Editing a minibinder against superoxide dismutase

The target is superoxide dismutase, an enzyme that converts superoxide into oxygen and hydrogen peroxide.

Target sequence: MSAETLTYHHDKHHQTYVDTLNSIAAENPAIAKKTLEQIIQTETGKTFNQAAQVYNHTFFFNNLSPNGGGEPTGRVAELITRDFGSFEKFKEEFSAAAISHFGSGWVWLIADDGKLKIAQGHDAGNPIHESKTPLMNIDVWEHSYYIDYRNNRAEYVKNYWFLINWDFVNEKVAEAGL

Its site includes an aromatic patch (H57, F60, F61), a helical face running from N152 to L163, the pair D139 and W141, and residues near the N-terminus. The starting binder, a 68-residue minibinder, meets these with its second and third helices.

Starting binder: QRVTFDDFNELLDQVDPRHERLKVVLRFFMRSQFDRLAADDDDDDGGMTARDLLEIMRDVLRRNGLLQ

The predicted pose of the binder on its target:
Amino acid sequence: MSAETLTYHHDKHHQTYVDTLNSIAAENPAIAKKTLEQIIQTETGKTFNQAAQVYNHTFFFNNLSPNGGGEPTGRVAELITRDFGSFEKFKEEFSAAAISHFGSGWVWLIADDGKLKIAQGHDAGNPIHESKTPLMNIDVWEHSYYIDYRNNRAEYVKNYWFLINWDFVNEKVAEAGL
Amino acid sequence: QRVTFDDFNELLDQVDPRHERLKVVLRFFMRSQFDRLAADDDDDDGGMTARDLLEIMRDVLRRNGLLQ
Repeated sequence: MSAETLTYHHDKHHQTYVDTLNSIAAENPAIAKKTLEQIIQTETGKTFNQAAQVYNHTFFFNNLSPNGGGEPTGRVAELITRDFGSFEKFKEEFSAAAISHFGSGWVWLIADDGKLKIAQGHDAGNPIHESKTPLMNIDVWEHSYYIDYRNNRAEYVKNYWFLINWDFVNEKVAEAGL
Repeated sequence: QRVTFDDFNELLDQVDPRHERLKVVLRFFMRSQFDRLAADDDDDDGGMTARDLLEIMRDVLRRNGLLQ
């Protein structure tokens, strides 16, 4: 199964998140006129959290492919080398951020004024709220207070690299004008 | 009656063992989603339930040919 197929079916079945956001929009006509990304950029509180949850989860599944992984290809490979020195260096820095993130949240690869950076968001945090372009993400939730939780997260991050949909990441690079 | 993360684990057990890396990633990710749903005490109008999430993921796995 391609990453595009997984993404399409997942989006069709995220209707419950969408229904919640539509209920909010029914009570606020200004929200009803906004796109999901506009809501994430302009709103706070419950409205932001619901919109960001829809976005972050959709993004995460689009970022994965059962047949993904390997080294980056296309434009994003060039940008990673430019801004991090190598894919190996980027992978090391992104993994370290994901493994060491305190609490619950997301680690993002973002475009910020044409430069690639690693950013972290707590809880539902999303770089669009700060007018930065998300290119890649990983969910980093604190499962327990066990002393071995870091080992479980490390294994999760290790397996994540074998599933990255680089075509999706490159689609986001193009949307950023890079 | 109450759907929990254990129900999702049972669903993942139906996924072909050759996709073990995907199962690891999904297990970790979905644990966080179920924990978030359990932590949401203030939602009066019943947003996404644990049962909704399980059924969404069942359909995703089935349509992608990941369930036997």

Nothing here has been assayed: all structures and effects on binding are model predictions.

1. Under N64F, predicted affinity for the target goes down, and the starting design remains the current lead. Binder N64, on helix 3, rests against target M1 and L6 and hydrogen-bonds to the L6 backbone. Phenylalanine's side chain cannot make that bond, a possible cause, though the variant has no reliable pose.

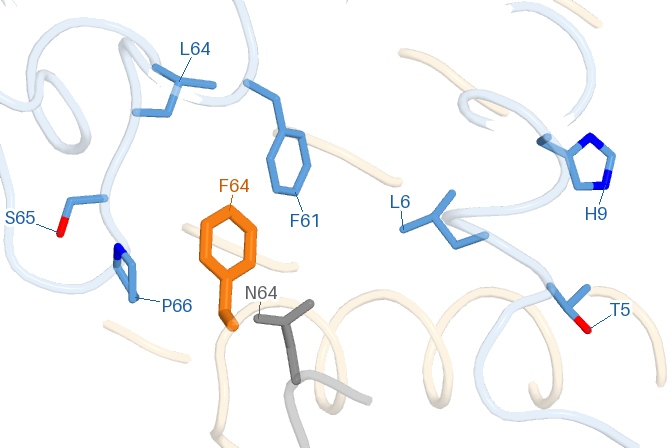
N64F near target L6, H9 and P66, with the old side chain gray, the new one orange and target residues blue. Throughout, dashed lines are the polar contacts of just the one model drawn; the discussion ignores those that don't recur across predictions.

2. Should L22K be adopted, the target is expected to be held more weakly, so leucine stays. On helix 2, it lies against target L163. The new placement is uncertain, but a charged lysine probably suits that nonpolar neighbor poorly.

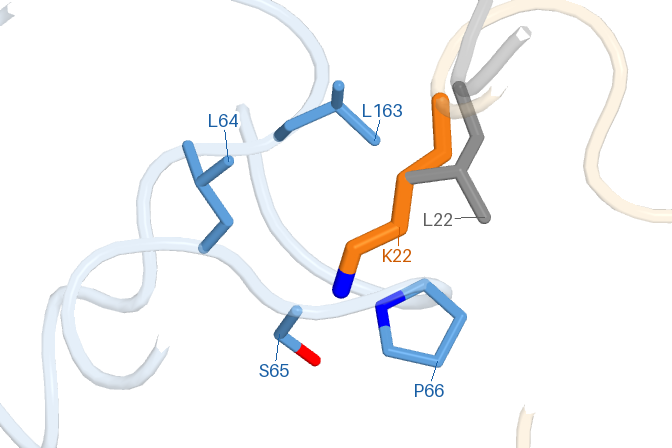
L22K near target L64, P66 and L163.

3. Following V60R, the modelled complex is about equally stable, and the edit is set aside. On helix 3, valine only grazes target L6, H9 and H10, whereas arginine hydrogen-bonds to target H13 and leans on F61. The extra contacts bring no evident benefit, perhaps because stripping water from a charged group is costly.

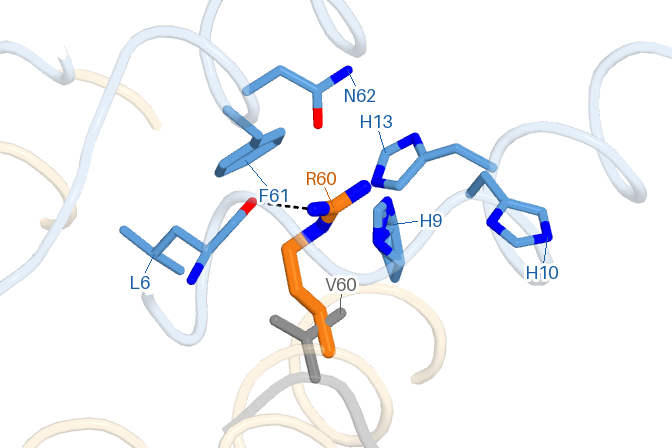
V60R near target H9, H10, H13 and F61.

4. Under H19Y/D52L, predicted affinity goes up, making this the current lead. Binder loop residue 19, previously without a steady partner, now sets a tyrosine ring against target P66, a common favorable pairing. Residue 52 loses its charge and goes from brushing target T16 to brushing V54. The binder also shifts, and neither edit can be credited alone.

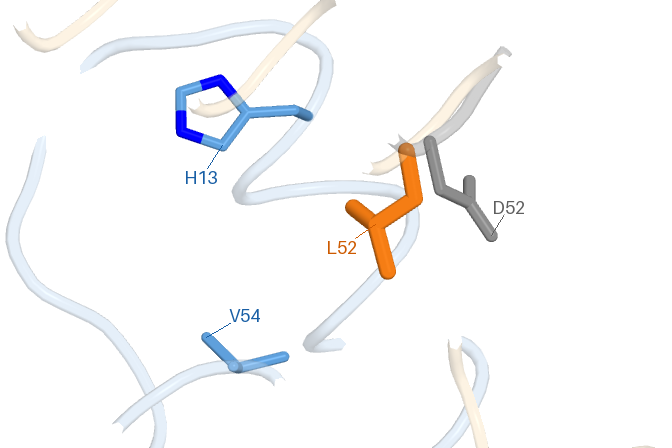
D52L near target H13 and V54.

5. Should D45L be adopted, the target is predicted to be held about as tightly, and the current lead stands. Aspartate, on helix 3, skims target K46, and leucine skims Q53. Neither appears close enough to contribute much.

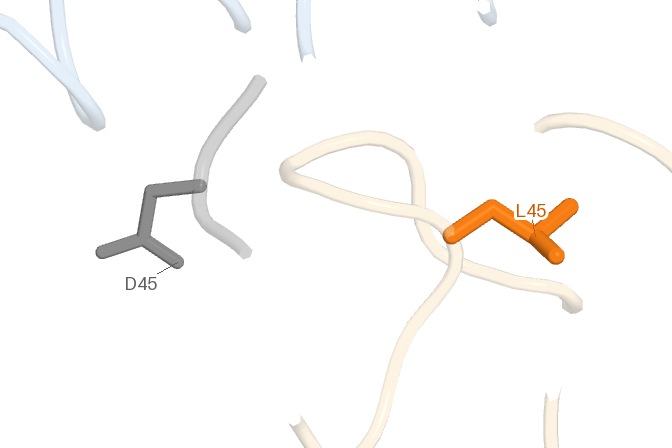
D45L, with no target residue near enough to draw.

6. Following L26R, the modelled complex is far less stable, and the edit is dropped. Binder L26, on helix 2, sits against the ring of target F61. No dependable pose emerges, but the likely problem is a long, charged side chain in a hydrophobic contact.

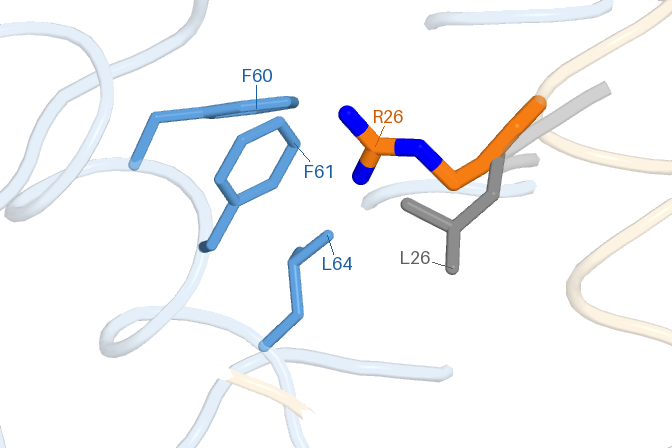
L26R near target F60, F61 and L64.

7. Under E10R, computed affinity goes up, and the edit joins the current lead. Neither side chain at this helix 1 position touches the target steadily, so contacts do not explain the gain. The charge reversal might act on the binder's own fold or through longer-range electrostatics.

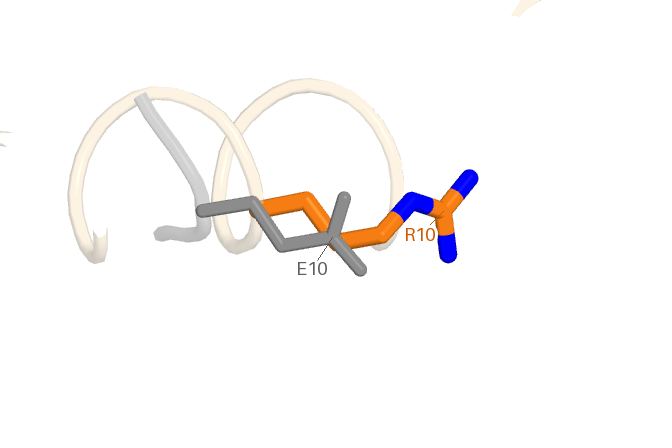
E10R, with no target residue near enough to draw.

8. Should I56N/R63F be adopted, the target is expected to be held more weakly, so both are set aside. On helix 3, I56 nestles against target T16, H57, T58 and F61; asparagine instead lies by K12 and H13, hydrogen-bonding to the K12 backbone. Residue 63 moves from target H13 to H9. Helix 3 seems to slide off the aromatic patch, though either edit could be responsible.

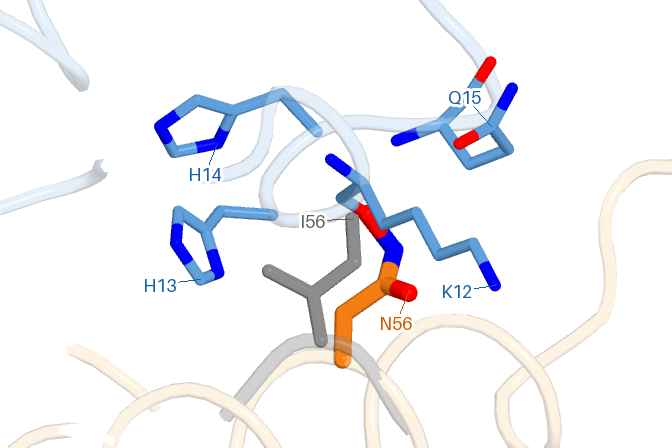
I56N near target K12, H13, H14 and Q15.

9. Following M57V/R63Y, the modelled complex is far less stable, and the current lead is unchanged. Binder M57 reaches target F61, while R63 lies along target H13. A shorter valine may miss F61, and tyrosine removes a positive charge, but the pose is too uncertain to support either explanation.

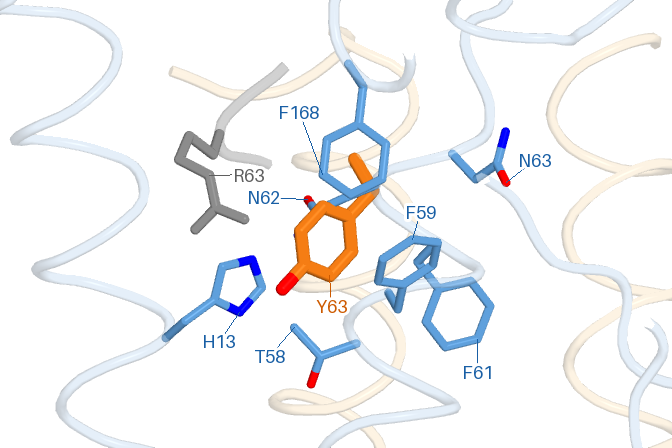
R63Y near target H13, T58, F61 and N62.

10. Under I56R/R63M, predicted affinity goes down sharply, and neither edit is kept. Arginine may be hard to fit into the space I56 fills beside target H57 and F61, while methionine lacks the charged tip of R63. With no trustworthy pose, the cause remains open.

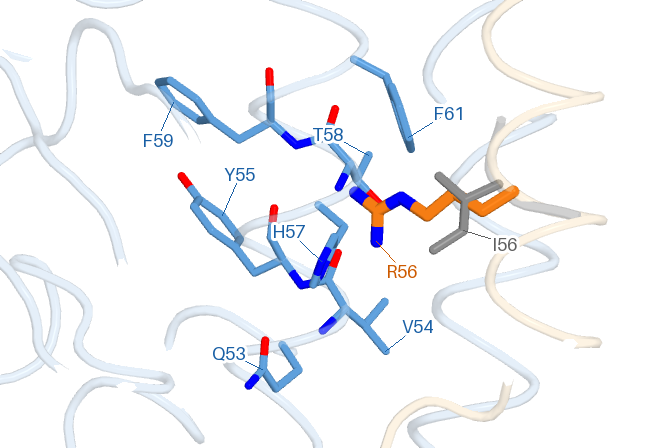
I56R near target V54, H57, T58 and F61.

11. Should S32V/D44Y be adopted, the target is predicted to be held far more weakly, so both are dropped. Binder S32, on helix 2, touches target W141 and initially hydrogen-bonded to D139, which valine's side chain cannot do. Binder D44 only grazes target K46. The variant cannot be placed reliably, and either edit may contribute.

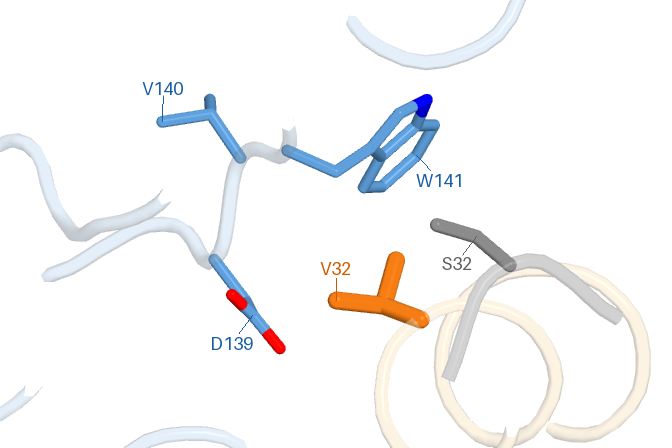
S32V near target D139, V140 and W141.

12. Following R21M/L26V, the modelled complex is far less stable, and the current lead stands. On helix 2, methionine keeps arginine's packing against target N159 and F162 but loses the hydrogen bond to N159. Valine 26 falls short of target F61, merely brushing L64, and binder L53 loses F61 too. Either the missing bond or the thinner packing could explain the drop.

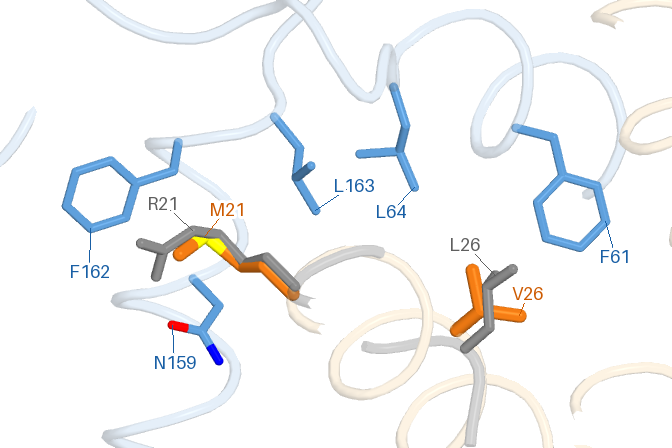
R21M/L26V near target F61, L64, N159 and F162.

13. Under R63V, computed affinity goes down sharply, so arginine stays. Its contact is with target H13, while the valine variant has no credible pose. This isolated edit suggests that arginine's length or charge matters, consistent with the losses in all three pairs that replace it.

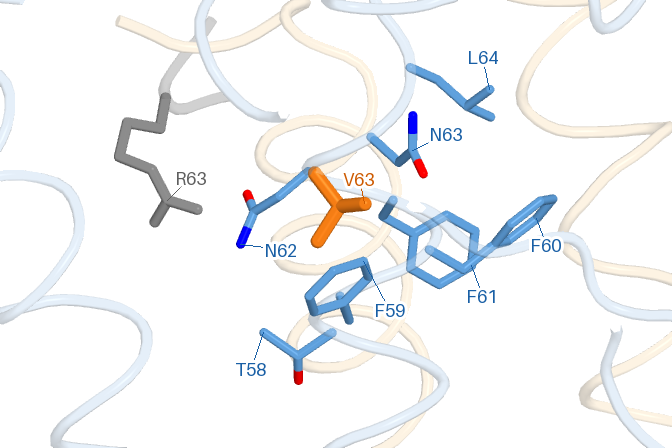
R63V near target T58, F61 and N62.

14. Should D45E be adopted, the target is expected to be held more tightly, and the edit enters the current lead. Aspartate has no steady contact at this stage, whereas glutamate comes with a backbone hydrogen bond to target N49. Binder R63 also gains target H14. Since leucine made no difference here, added reach combined with negative charge may suit the neighborhood of target K46.

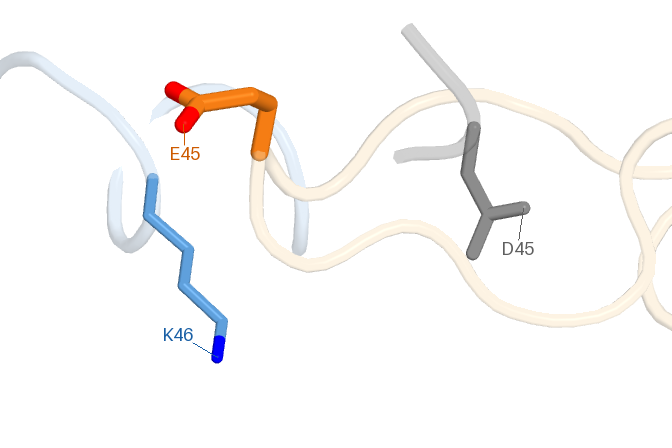
D45E near target K46.

15. Following I56Q/V60F, the modelled complex is more stable, and both edits are carried forward. Glutamine gives up several of isoleucine's contacts but keeps target F61 and hydrogen-bonds to T58. Valine 60 lay against target H14, T58, F61 and N62; phenylalanine settles on F61 and L64, a fitting hydrophobic surface. The binder shifts, bringing its V24 onto target N159 and its V25 onto Y160. The two edits' contributions cannot be separated.

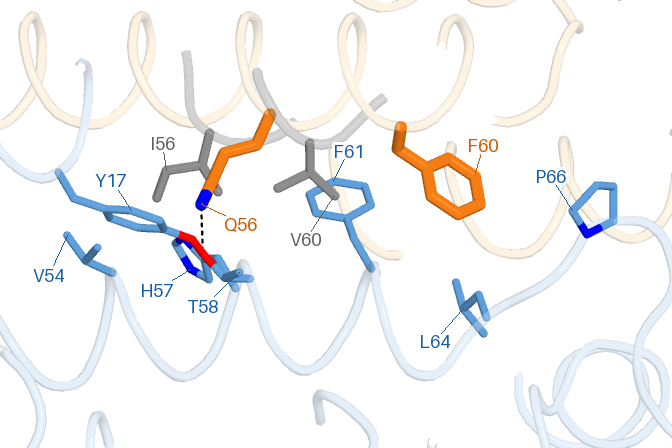
I56Q/V60F near target H57, T58, F61 and L64.

16. Under L22K/Q56L, predicted affinity goes down sharply, and neither edit is kept. Lysine leaves target L163 to hydrogen-bond with the P66 backbone. Leucine 56 contacts target H57, T58 and F61 but loses the bond to T58. As the pose shifts, binder Y19 loses target P66 and R21 loses its bond to N159. L22K was already unfavorable alone, so the cost of Q56L is unclear.

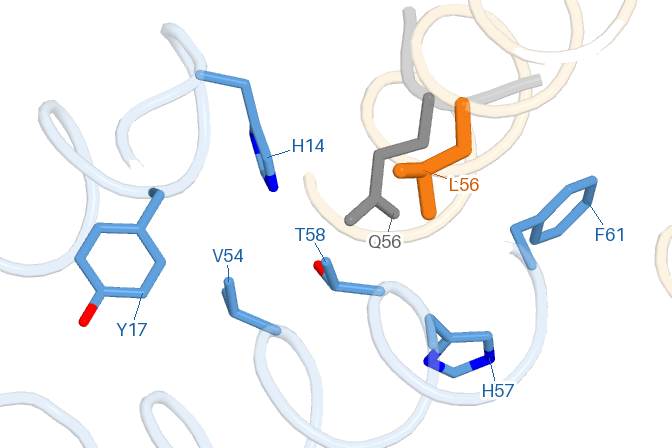
Q56L near target V54, H57, T58 and F61.

The best design is the current lead from trial 15, carrying E10R/H19Y/D45E/D52L/I56Q/V60F. It is predicted to bind far better than the start, with a confidently modelled interface.

Final binder: QRVTFDDFNRLLDQVDPRYERLKVVLRFFMRSQFDRLAADDDDDEGGMTARLLLEQMRDFLRRNGLLQ

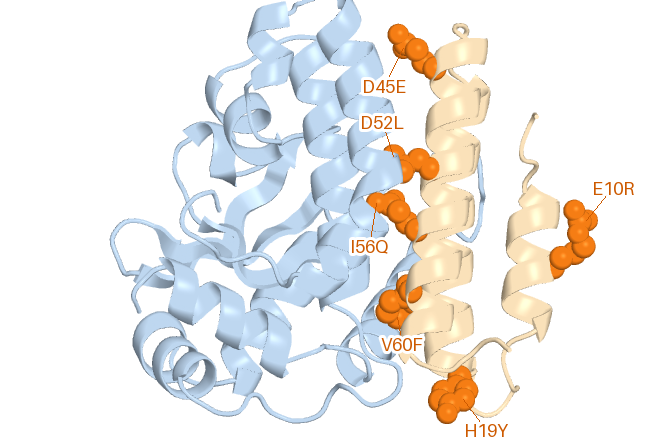
The final complex, with the target pale blue, the binder pale orange and side chains that differ from the start as orange spheres.

The predictions favor a largely hydrophobic cover over target F61, supplied by binder L26, F29, M30, L53, M57 and F60. Nonpolar L22, V25 and F28 extend this cover along the target face bearing Y156 and L163, and aromatic Y19 meets target P66. Of these, only L22 and L26 were replaced alone and shown to matter.

Around that core, the favored design places polar side chains with specific partners: binder R21 with target N159, S32 and Q33 with D139, Q56 with T58, R63 with N62, and E45 in a salt bridge with K46. Arginine is also preferred to glutamate at binder position 10, away from the interface.

The models argue against positive charge at binder positions 22 and 26, replacing R63 with a hydrophobic or aromatic residue, and phenylalanine at 64. Shortening L26 or M57 and removing the polar groups of R21 or S32 also look risky, though that evidence comes only from paired edits.